# Reading the interface of a minibinder against a YdeI/OmpD-associated protein

The target was an Actinomycetes protein annotated as bacteriocin-protection, YdeI or OmpD-associated, possibly a single domain of it.

Target sequence: MAPESTTVDVMDYTGTFEIIAGNNAAFVIPDEFVAQLDSGGRPKVTVAVNGSNFRTSIARMGGRYLLGINKARREEAGLTAGETYTLQIEPDREERTVELPADLATALGGDKAALGRWEALSFTAKREIAEPIEAAKKPETRERRVAKAVEALRS

The binder was a 92-residue helical minibinder, with this starting sequence: GEKEKRENLEILVKIGRKLIEKVEKGDTKNKDEYEKLASIIEEFGEKYDGKLSYKGVEIYMDIHHIILGVLNENFKALKVSIEELKKALAEV

The predicted pose of the binder on its target:
């Protein structure tokens, strides 16, 4: 048996698509597979199957981990209960972004260095700049907060 | 037994109706609240494994799909899951 190549968090699982109750169907995911995802007891995942790609969660239901697929997704992906499919599953590490406020963008005036510094900031640092600007109730307060942000991004 | 399955079904029906009402009035912004709801329903499913009727399992899964739809911001799937839950509740 050849050893498995180095993993990059994308894992294949081949399993049977099962009707559970009513129009609800799922893949039953082994405990070991869920543990290897290393994403807790309700992993958020991106799944590729049968040419479709979607976000979902694997959740424990009645002593089993289920990757549940509702009727709309089943029909879109063309999945048939009782058939076997190979899933490509990877943890869905939500990409958190903060939109640059429009008036801050205007105030930076195409300053590539300052824009580059904005892009390099962490989600939290971006949020700490943008939220006070967006939350300002008075125009003069907003202008002051934009000016402070411009100063910080140009320093 | 059959009595416990009926009691658990009644609980799930009440949860399902409240969840539909909550979602349809647009009360979907608090993701931490929905994370807690997901944990509660998952704990219910673990505690009552083997103690749900077929209809109970169906409603339980519909509730779970709605909660996940809110958490994953998949509003097309959420709308479908709401309609499926309504159908399941009408059959009780």
């Amino acid at each position: 048996m050849a050893p498995e190549s180095t993993t990059v968090d994308v894992m294949d699982y081949t399993g049977t698509f099962e009707i559970i109750a009513g129009n609800n169907a799922a893949f039953v995911i082994p405990d070991e597979f869920v543990a290897q995802l290393d994403s807790g007891g309700r992993p958020k995942v991106t799944v590729a199957v049968n040419g479709s790609n979607f976000r979902t969660s694997i959740a424990r239901m009645g002593g089993r981990y289920l990757l549940g697929i509702n009727k709309a997704r089943r029909e879109e992906a063309g999945l048939t209960a009782g058939e076997t499919y190979t899933l490509q599953i990877e943890p869905d590490r939500e990409e958190r972004t903060v939109e640059l406020p429009a008036d801050l963008a205007t105030a930076l005036g195409g300053d590539k260095a300052a824009l580059g510094r904005w892009e390099a900031l962490s989600f939290t640092a971006k949020r700490e700049i943008a939220e006070p600007i967006e939350a300002a109730k008075k125009p003069e307060t907003r202008e002051r907060r934009v000016a402070k942000a411009v100063e910080a991004l140009r320093s | 037994g059959e009595k416990e399955k009926r009691e658990n079904l009644e609980i799930l029906v009440k949860i399902g109706r409240k969840l539909i009402e909550k979602v349809e009035k647009g009360d979907t912004k608090n993701k931490d609240e929905y994370e807690k709801l997901a944990s509660i329903i998952e704990e219910f499913g673990e505690k009552y494994d083997g103690k749900l009727s077929y209809k109970g399992v169906e409603i339980y899964m519909d509730i779970h799909h709605i909660i996940l739809g809110v958490l994953n911001e998949n509003f097309k799937a959420l709308k479908v899951s709401i309609e499926e839950l309504k159908k399941a509740l009408a059959e009780v």

The site on the target consisted mostly of strands and loops. Ile20, Ala21 and Met61 offered nonpolar surface, Asn23, Asn24 and Asn70 offered hydrogen bonds, and Arg42, Lys44, Arg60 and Lys71 supplied positive charge. Both chains had a methionine at position 61, so watch which one is meant. Nothing here was measured: all structures and binding outcomes were computational predictions.

## 1. Glu35Phe/Met61Asp

For binding to the target, Glu35Phe/Met61Asp was predicted to be very harmful. In the parent sequence, meaning the best design so far, binder Glu35 formed a salt bridge with target Arg42, while binder Met61 lay against target Ile20, Asn24 and Met61. The variant could not be placed reliably. Losing the charge pair or putting a carboxylate on nonpolar surface could each have been responsible.

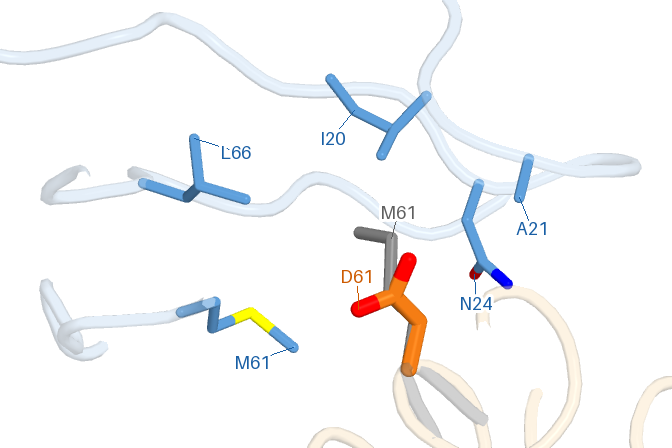
Met61Asp overlaid on the parent pose near target Ile20, Asn24 and Met61, with the old side chain gray, the new one orange and target residues blue. The close-ups each come from a single predicted structure, whose polar contacts are dashed; the text goes by what most predictions agree on, which may be fewer bonds.

## 2. Glu58Gln

Predicted binding under Glu58Gln was about preserved, and the parent sequence stayed. Either residue on helix 3 rested on target Ala21 and Gly22 and hydrogen-bonded through its backbone to target Asn24. Those contacts need no negative charge, which probably explains the tolerance, although a few contacts elsewhere dropped out.

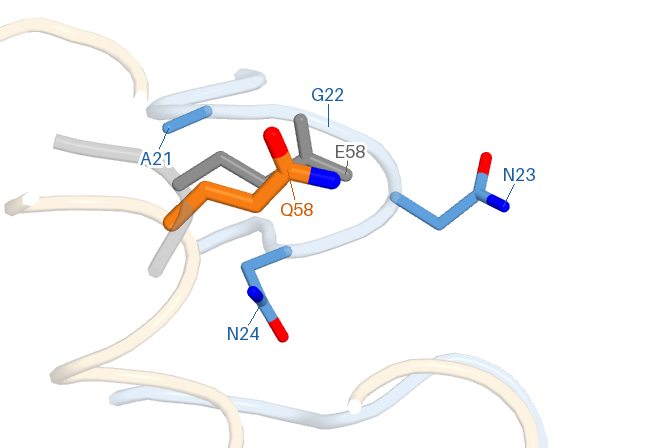
Glu58Gln beside target Ala21, Gly22 and Asn24.

## 3. Met61Glu

Judged against the parent sequence, the Met61Glu variant's modelled hold on the target was far looser. The methionine had covered target Ile20, Asn24 and Met61, and with glutamate no dependable complex emerged. The likely problem was the cost of stripping water from a charge in a largely nonpolar patch.

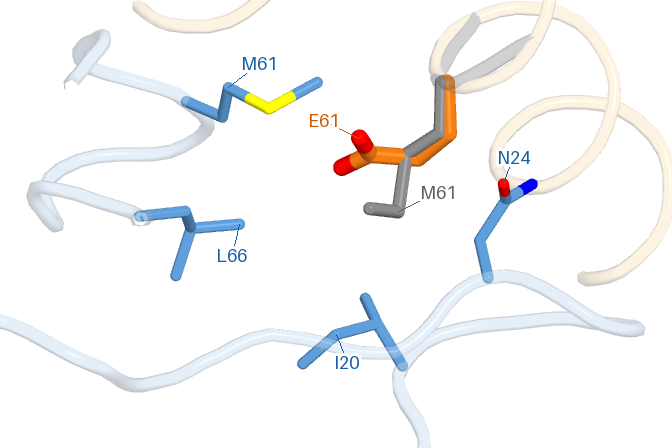
Met61Glu overlaid on the parent pose among target Ile20, Asn24, Met61 and Leu66.

## 4. Ala38Lys/His64Tyr

Ala38Lys/His64Tyr was predicted to make a far poorer binder than the parent sequence. Binder Ala38 had only grazed target Arg42, and binder His64 had leaned on target Ala59 and Met61. The variant's placement was uncertain. Lysine may have repelled the arginine, or tyrosine may have been too large, but this design could not separate the two.

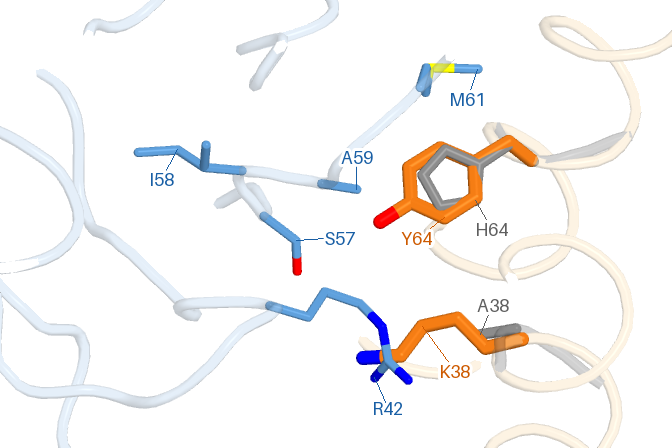
Ala38Lys/His64Tyr overlaid on the parent pose near target Arg42, Ala59 and Met61.

## 5. Val57Leu/His65Phe

Following Val57Leu/His65Phe, the target was expected to be bound better than by the parent sequence. On helix 3, leucine kept valine's contact with target Ala21. Phenylalanine gave up histidine's hydrogen bond to target Asn24 but packed against that residue, kept target Gly68 and reached target Met61. Extra nonpolar contact plausibly helped, though other contacts also moved and neither edit could be credited alone. Both were carried forward.

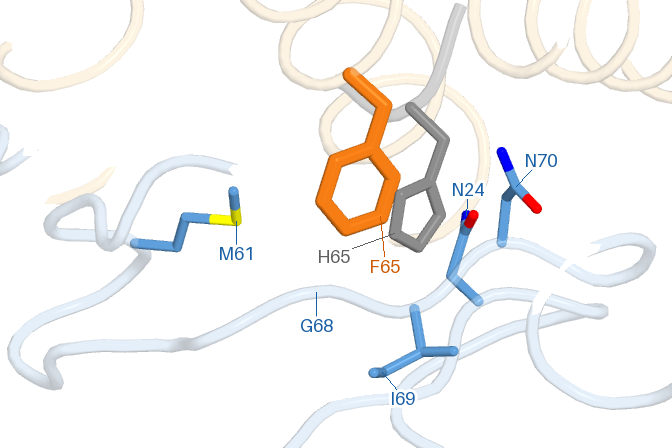
His65Phe with target Asn24, Met61, Gly68 and Asn70.

## 6. Tyr60Leu

For predicted binding, Tyr60Leu was beneficial. The tyrosine on helix 3 had merely brushed target Arg60, Met61 and Gly62, whereas leucine settled onto target Met61. Binder Leu57 also gained contact with target Ile20, suggesting that the smaller side chain let the helix sit more snugly. Leu60 joined the parent sequence.

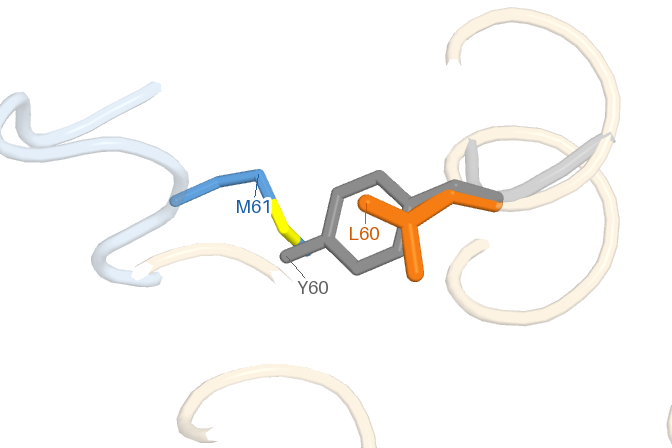
Tyr60Leu beside target Met61, with the old binder overlaid on the new pose.

## 7. Tyr54Glu

Under Tyr54Glu, computed binding was roughly preserved. The tyrosine had covered target Ala21 and Gly22 and hydrogen-bonded to the Gly22 backbone, while glutamate scarcely reached Ala21. Those contacts apparently contributed little on balance, however convincing they looked. The edit was not kept.

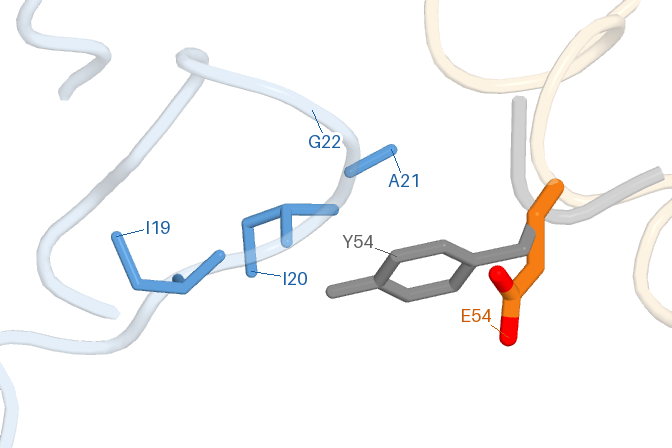
Tyr54Glu near target Ile20, Ala21 and Gly22.

## 8. Glu42Asp

Compared with the parent sequence, the Glu42Asp variant's predicted hold was far looser. Glutamate on helix 2 had paired with target Arg42 and touched target Ala59. Aspartate kept the salt bridge but not the alanine contact. Elsewhere, binder Ser39 lost its hydrogen bond to target Arg42 and binder Glu46 its salt bridge to target Arg60, while other polar contacts formed. Reaching the arginine with one less methylene may have forced a worse fit.

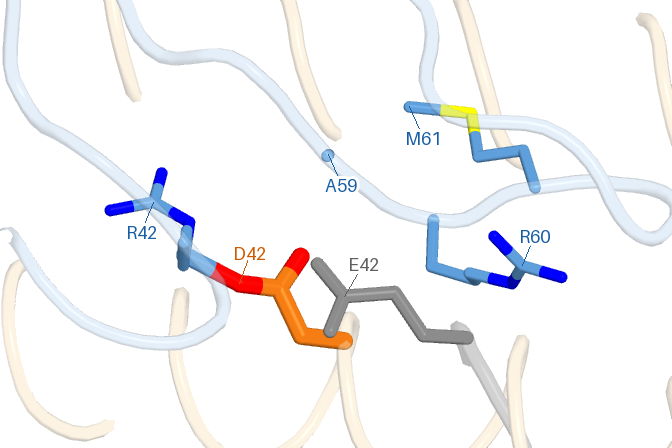
Glu42Asp with target Arg42, Ala59 and Arg60.

## 9. Leu68Trp

Leu68Trp was predicted to leave a far poorer binder. The leucine on helix 3 had rested against target Ser57, and the tryptophan variant had no trustworthy bound arrangement. There was probably too little room for an indole ring against that strand.

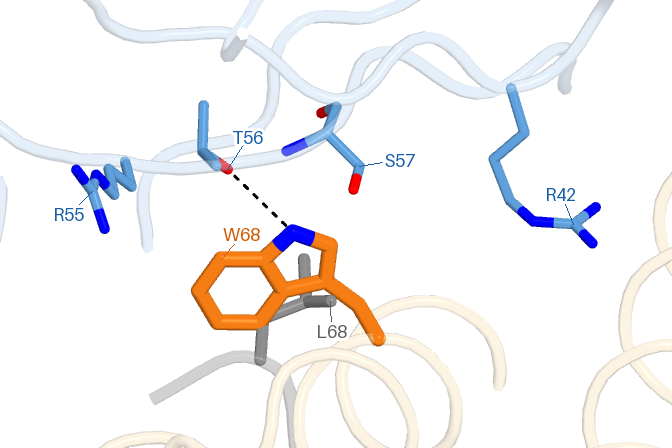
Leu68Trp near target Arg55, Thr56 and Ser57.

## 10. Glu84Asn

After Glu84Asn, the target was expected to be bound worse than by the parent sequence. Both side chains on helix 4 hydrogen-bonded to target Asn23, so that contact did not explain the drop. Losing negative charge near target Lys71 was one possible cause.

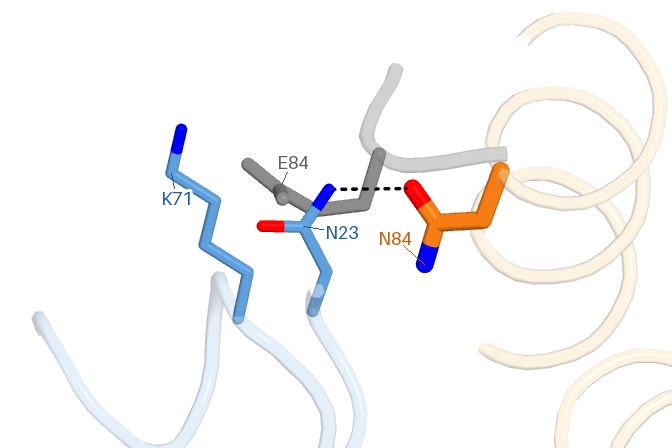
Glu84Asn beside target Asn23 and Lys71.

## 11. Ala77Leu

For modelled binding, Ala77Leu was harmful. The alanine on helix 4 had made a backbone hydrogen bond to target Asn70, and leucine packed against that residue instead. Nonpolar bulk may have been a poor exchange for a hydrogen bond at this polar spot.

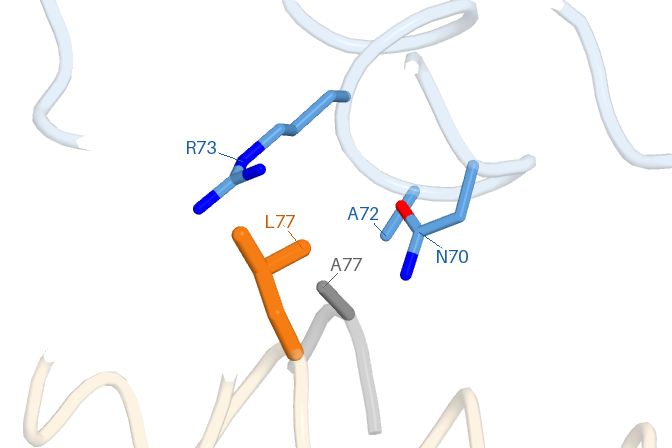
Ala77Leu with target Asn70, Ala72 and Arg73.

## 12. Leu57Val

Predicted binding under Leu57Val, a return to the starting residue, was impaired. Leucine spanned target Ile20 and Ala21, but valine reached only Ala21. This isolated one edit from design 5 and supported leucine in the current background, probably for its reach and perhaps also for its greater helix preference.

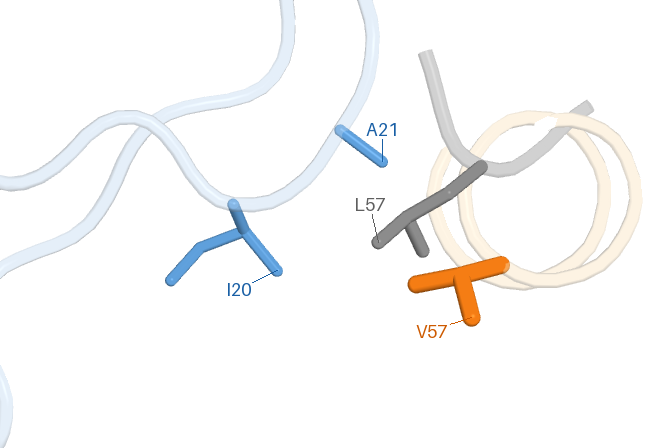
Leu57Val against target Ile20 and Ala21.

## 13. Asn72Arg

Judged against the parent sequence, the Asn72Arg variant's computed grip was far looser. The asparagine on helix 3 had touched target Thr56 and hydrogen-bonded to target Ser57. With arginine, the binder found no convincing position. A long cation near target Lys44 and Arg55 could have brought both crowding and repulsion.

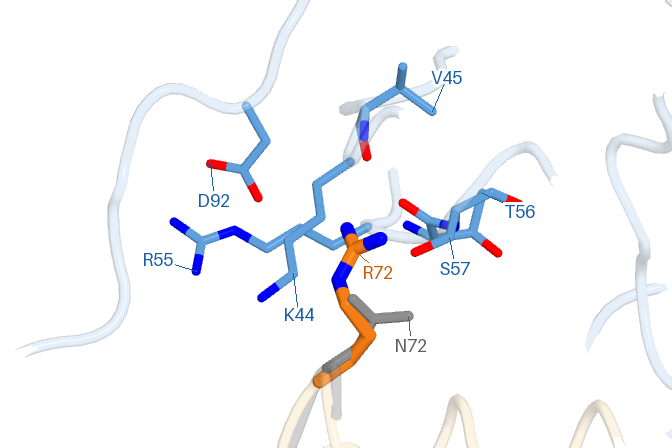
Asn72Arg overlaid on the parent pose near target Lys44, Arg55, Thr56 and Ser57.

## 14. His64Phe

Against the parent sequence, His64Phe was predicted to give a far poorer binder. Histidine contacted target Met61, and phenylalanine kept that contact while adding target Ala59, so the contacts did not account for the loss. Histidine's smaller size or polarity may have mattered, which would also fit the tyrosine in design 4.

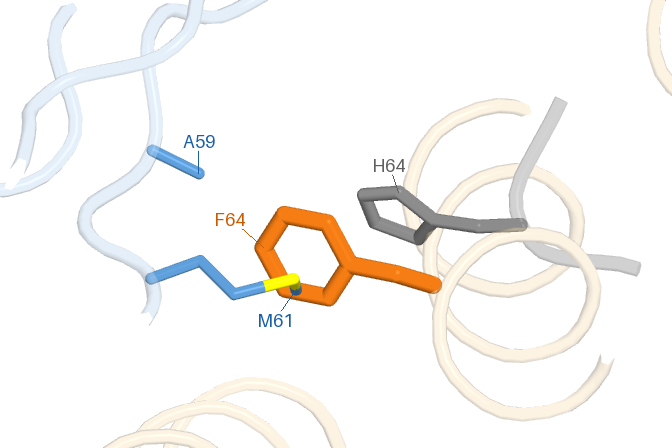
His64Phe beside target Ala59 and Met61.

## 15. Asn30Leu/Asp32Leu

Following Asn30Leu/Asp32Leu, the target was expected to be held less well. Neither original residue, in a loop and on helix 2 respectively, had a lasting target contact. Afterwards binder Leu30 still had none and binder Leu32 only skimmed target Arg127. The interface offered no clear explanation, though two leucines in place of polar residues might have unsettled the binder itself.

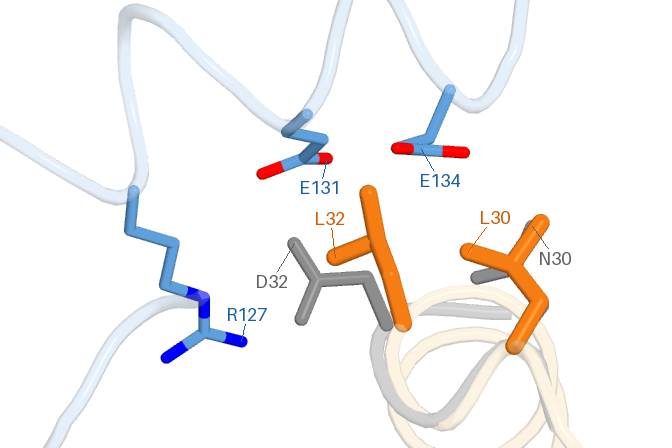
Asn30Leu/Asp32Leu with target Arg127, Glu131 and Glu134, the old binder overlaid on the new pose.

## 16. Ala38Ser

For binding to the target, Ala38Ser was computed to be very harmful. The alanine on helix 2 made only glancing contact with target Arg42, yet the serine variant could not be positioned with confidence. So slight a contact did not explain this. Serine might have weakened the helix or its local packing.

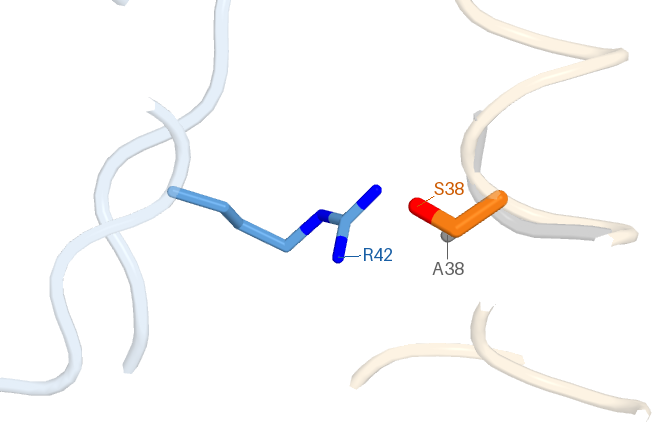
Ala38Ser overlaid on the parent pose next to target Arg42.

## 17. Glu84His

Modelled binding under Glu84His was impaired. Histidine lay against target Asn23 and Lys71 but lacked glutamate's hydrogen bond to Asn23. Binder Phe65 also lost target Ile69, and binder Ala77 lost its bond to target Asn70. Together with Glu84Asn, this suggested a preference for negative charge here.

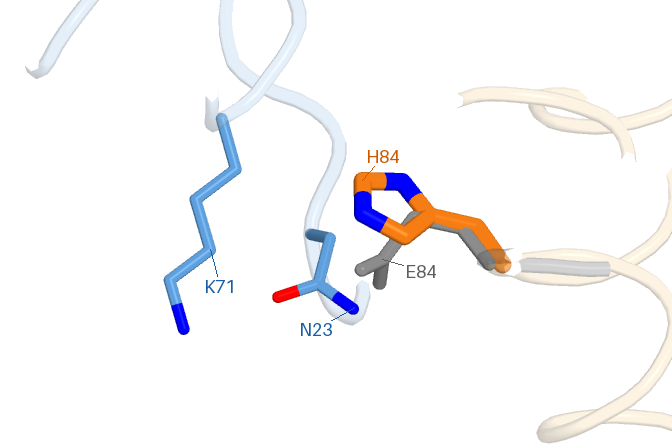
Glu84His with target Asn23 and Lys71.

## 18. Gly69Asp

Judged against the parent sequence, the Gly69Asp variant's predicted hold was far firmer. The glycine on helix 3 had no persistent target contact, whereas aspartate hydrogen-bonded to target Asn70. The binder also shifted: its Glu35 switched from target Arg42 to Lys44, its Glu46 traded a salt bridge with target Arg60 for a hydrogen bond between their backbones, and its Ser39 let go of target Arg42. The new bond, the shift and a steadier helix without glycine could all have contributed. The edit was kept.

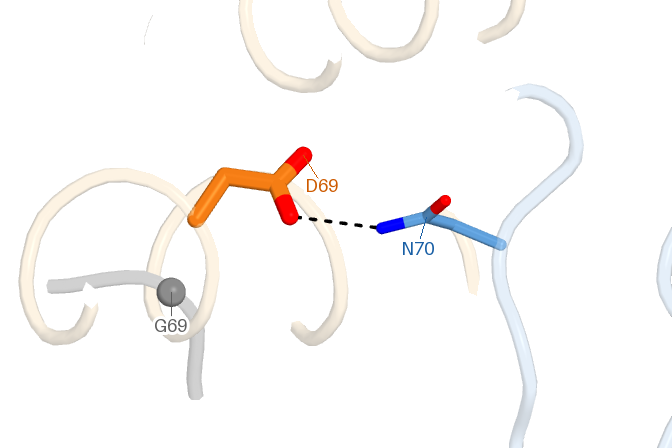
Gly69Asp beside target Asn70.

## What this target wants from a binder

The best design overall was design 18, which carried Val57Leu/Tyr60Leu/His65Phe/Gly69Asp. It was predicted to bind far better than the start, with a confidently modelled interface.

Final sequence: GEKEKRENLEILVKIGRKLIEKVEKGDTKNKDEYEKLASIIEEFGEKYDGKLSYKGLEILMDIHFIILDVLNENFKALKVSIEELKKALAEV

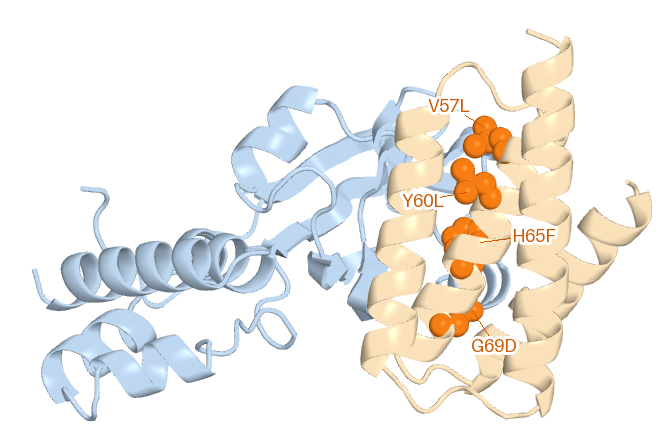
The final complex, with the target pale blue, the binder pale orange and side chains that differ from the start as orange spheres.

The predictions favored a nonpolar core on binder helix 3, with Leu57, Leu60 and Met61 covering the patch formed by target Ile20, Ala21, Met61 and Leu66. Binder Phe65 extended this face toward target Gly68 and Ile69, although it was never tested alone.

Around that core, they favored acidic side chains of suitable length: binder Asp69 for target Asn70, binder Glu42 for target Arg42, and binder Glu84, which ended in a salt bridge with target Lys71. Binder positions 54 and 58 each tolerated the one replacement tried.

On the binder, the predictions argued against an acid at position 61, a shorter side chain at 42 or 57, serine at 38, and paired leucines at 30 and 32. They also favored keeping His64, Leu68, Asn72 and Ala77 over the larger residues tried there, even where the larger one added a contact.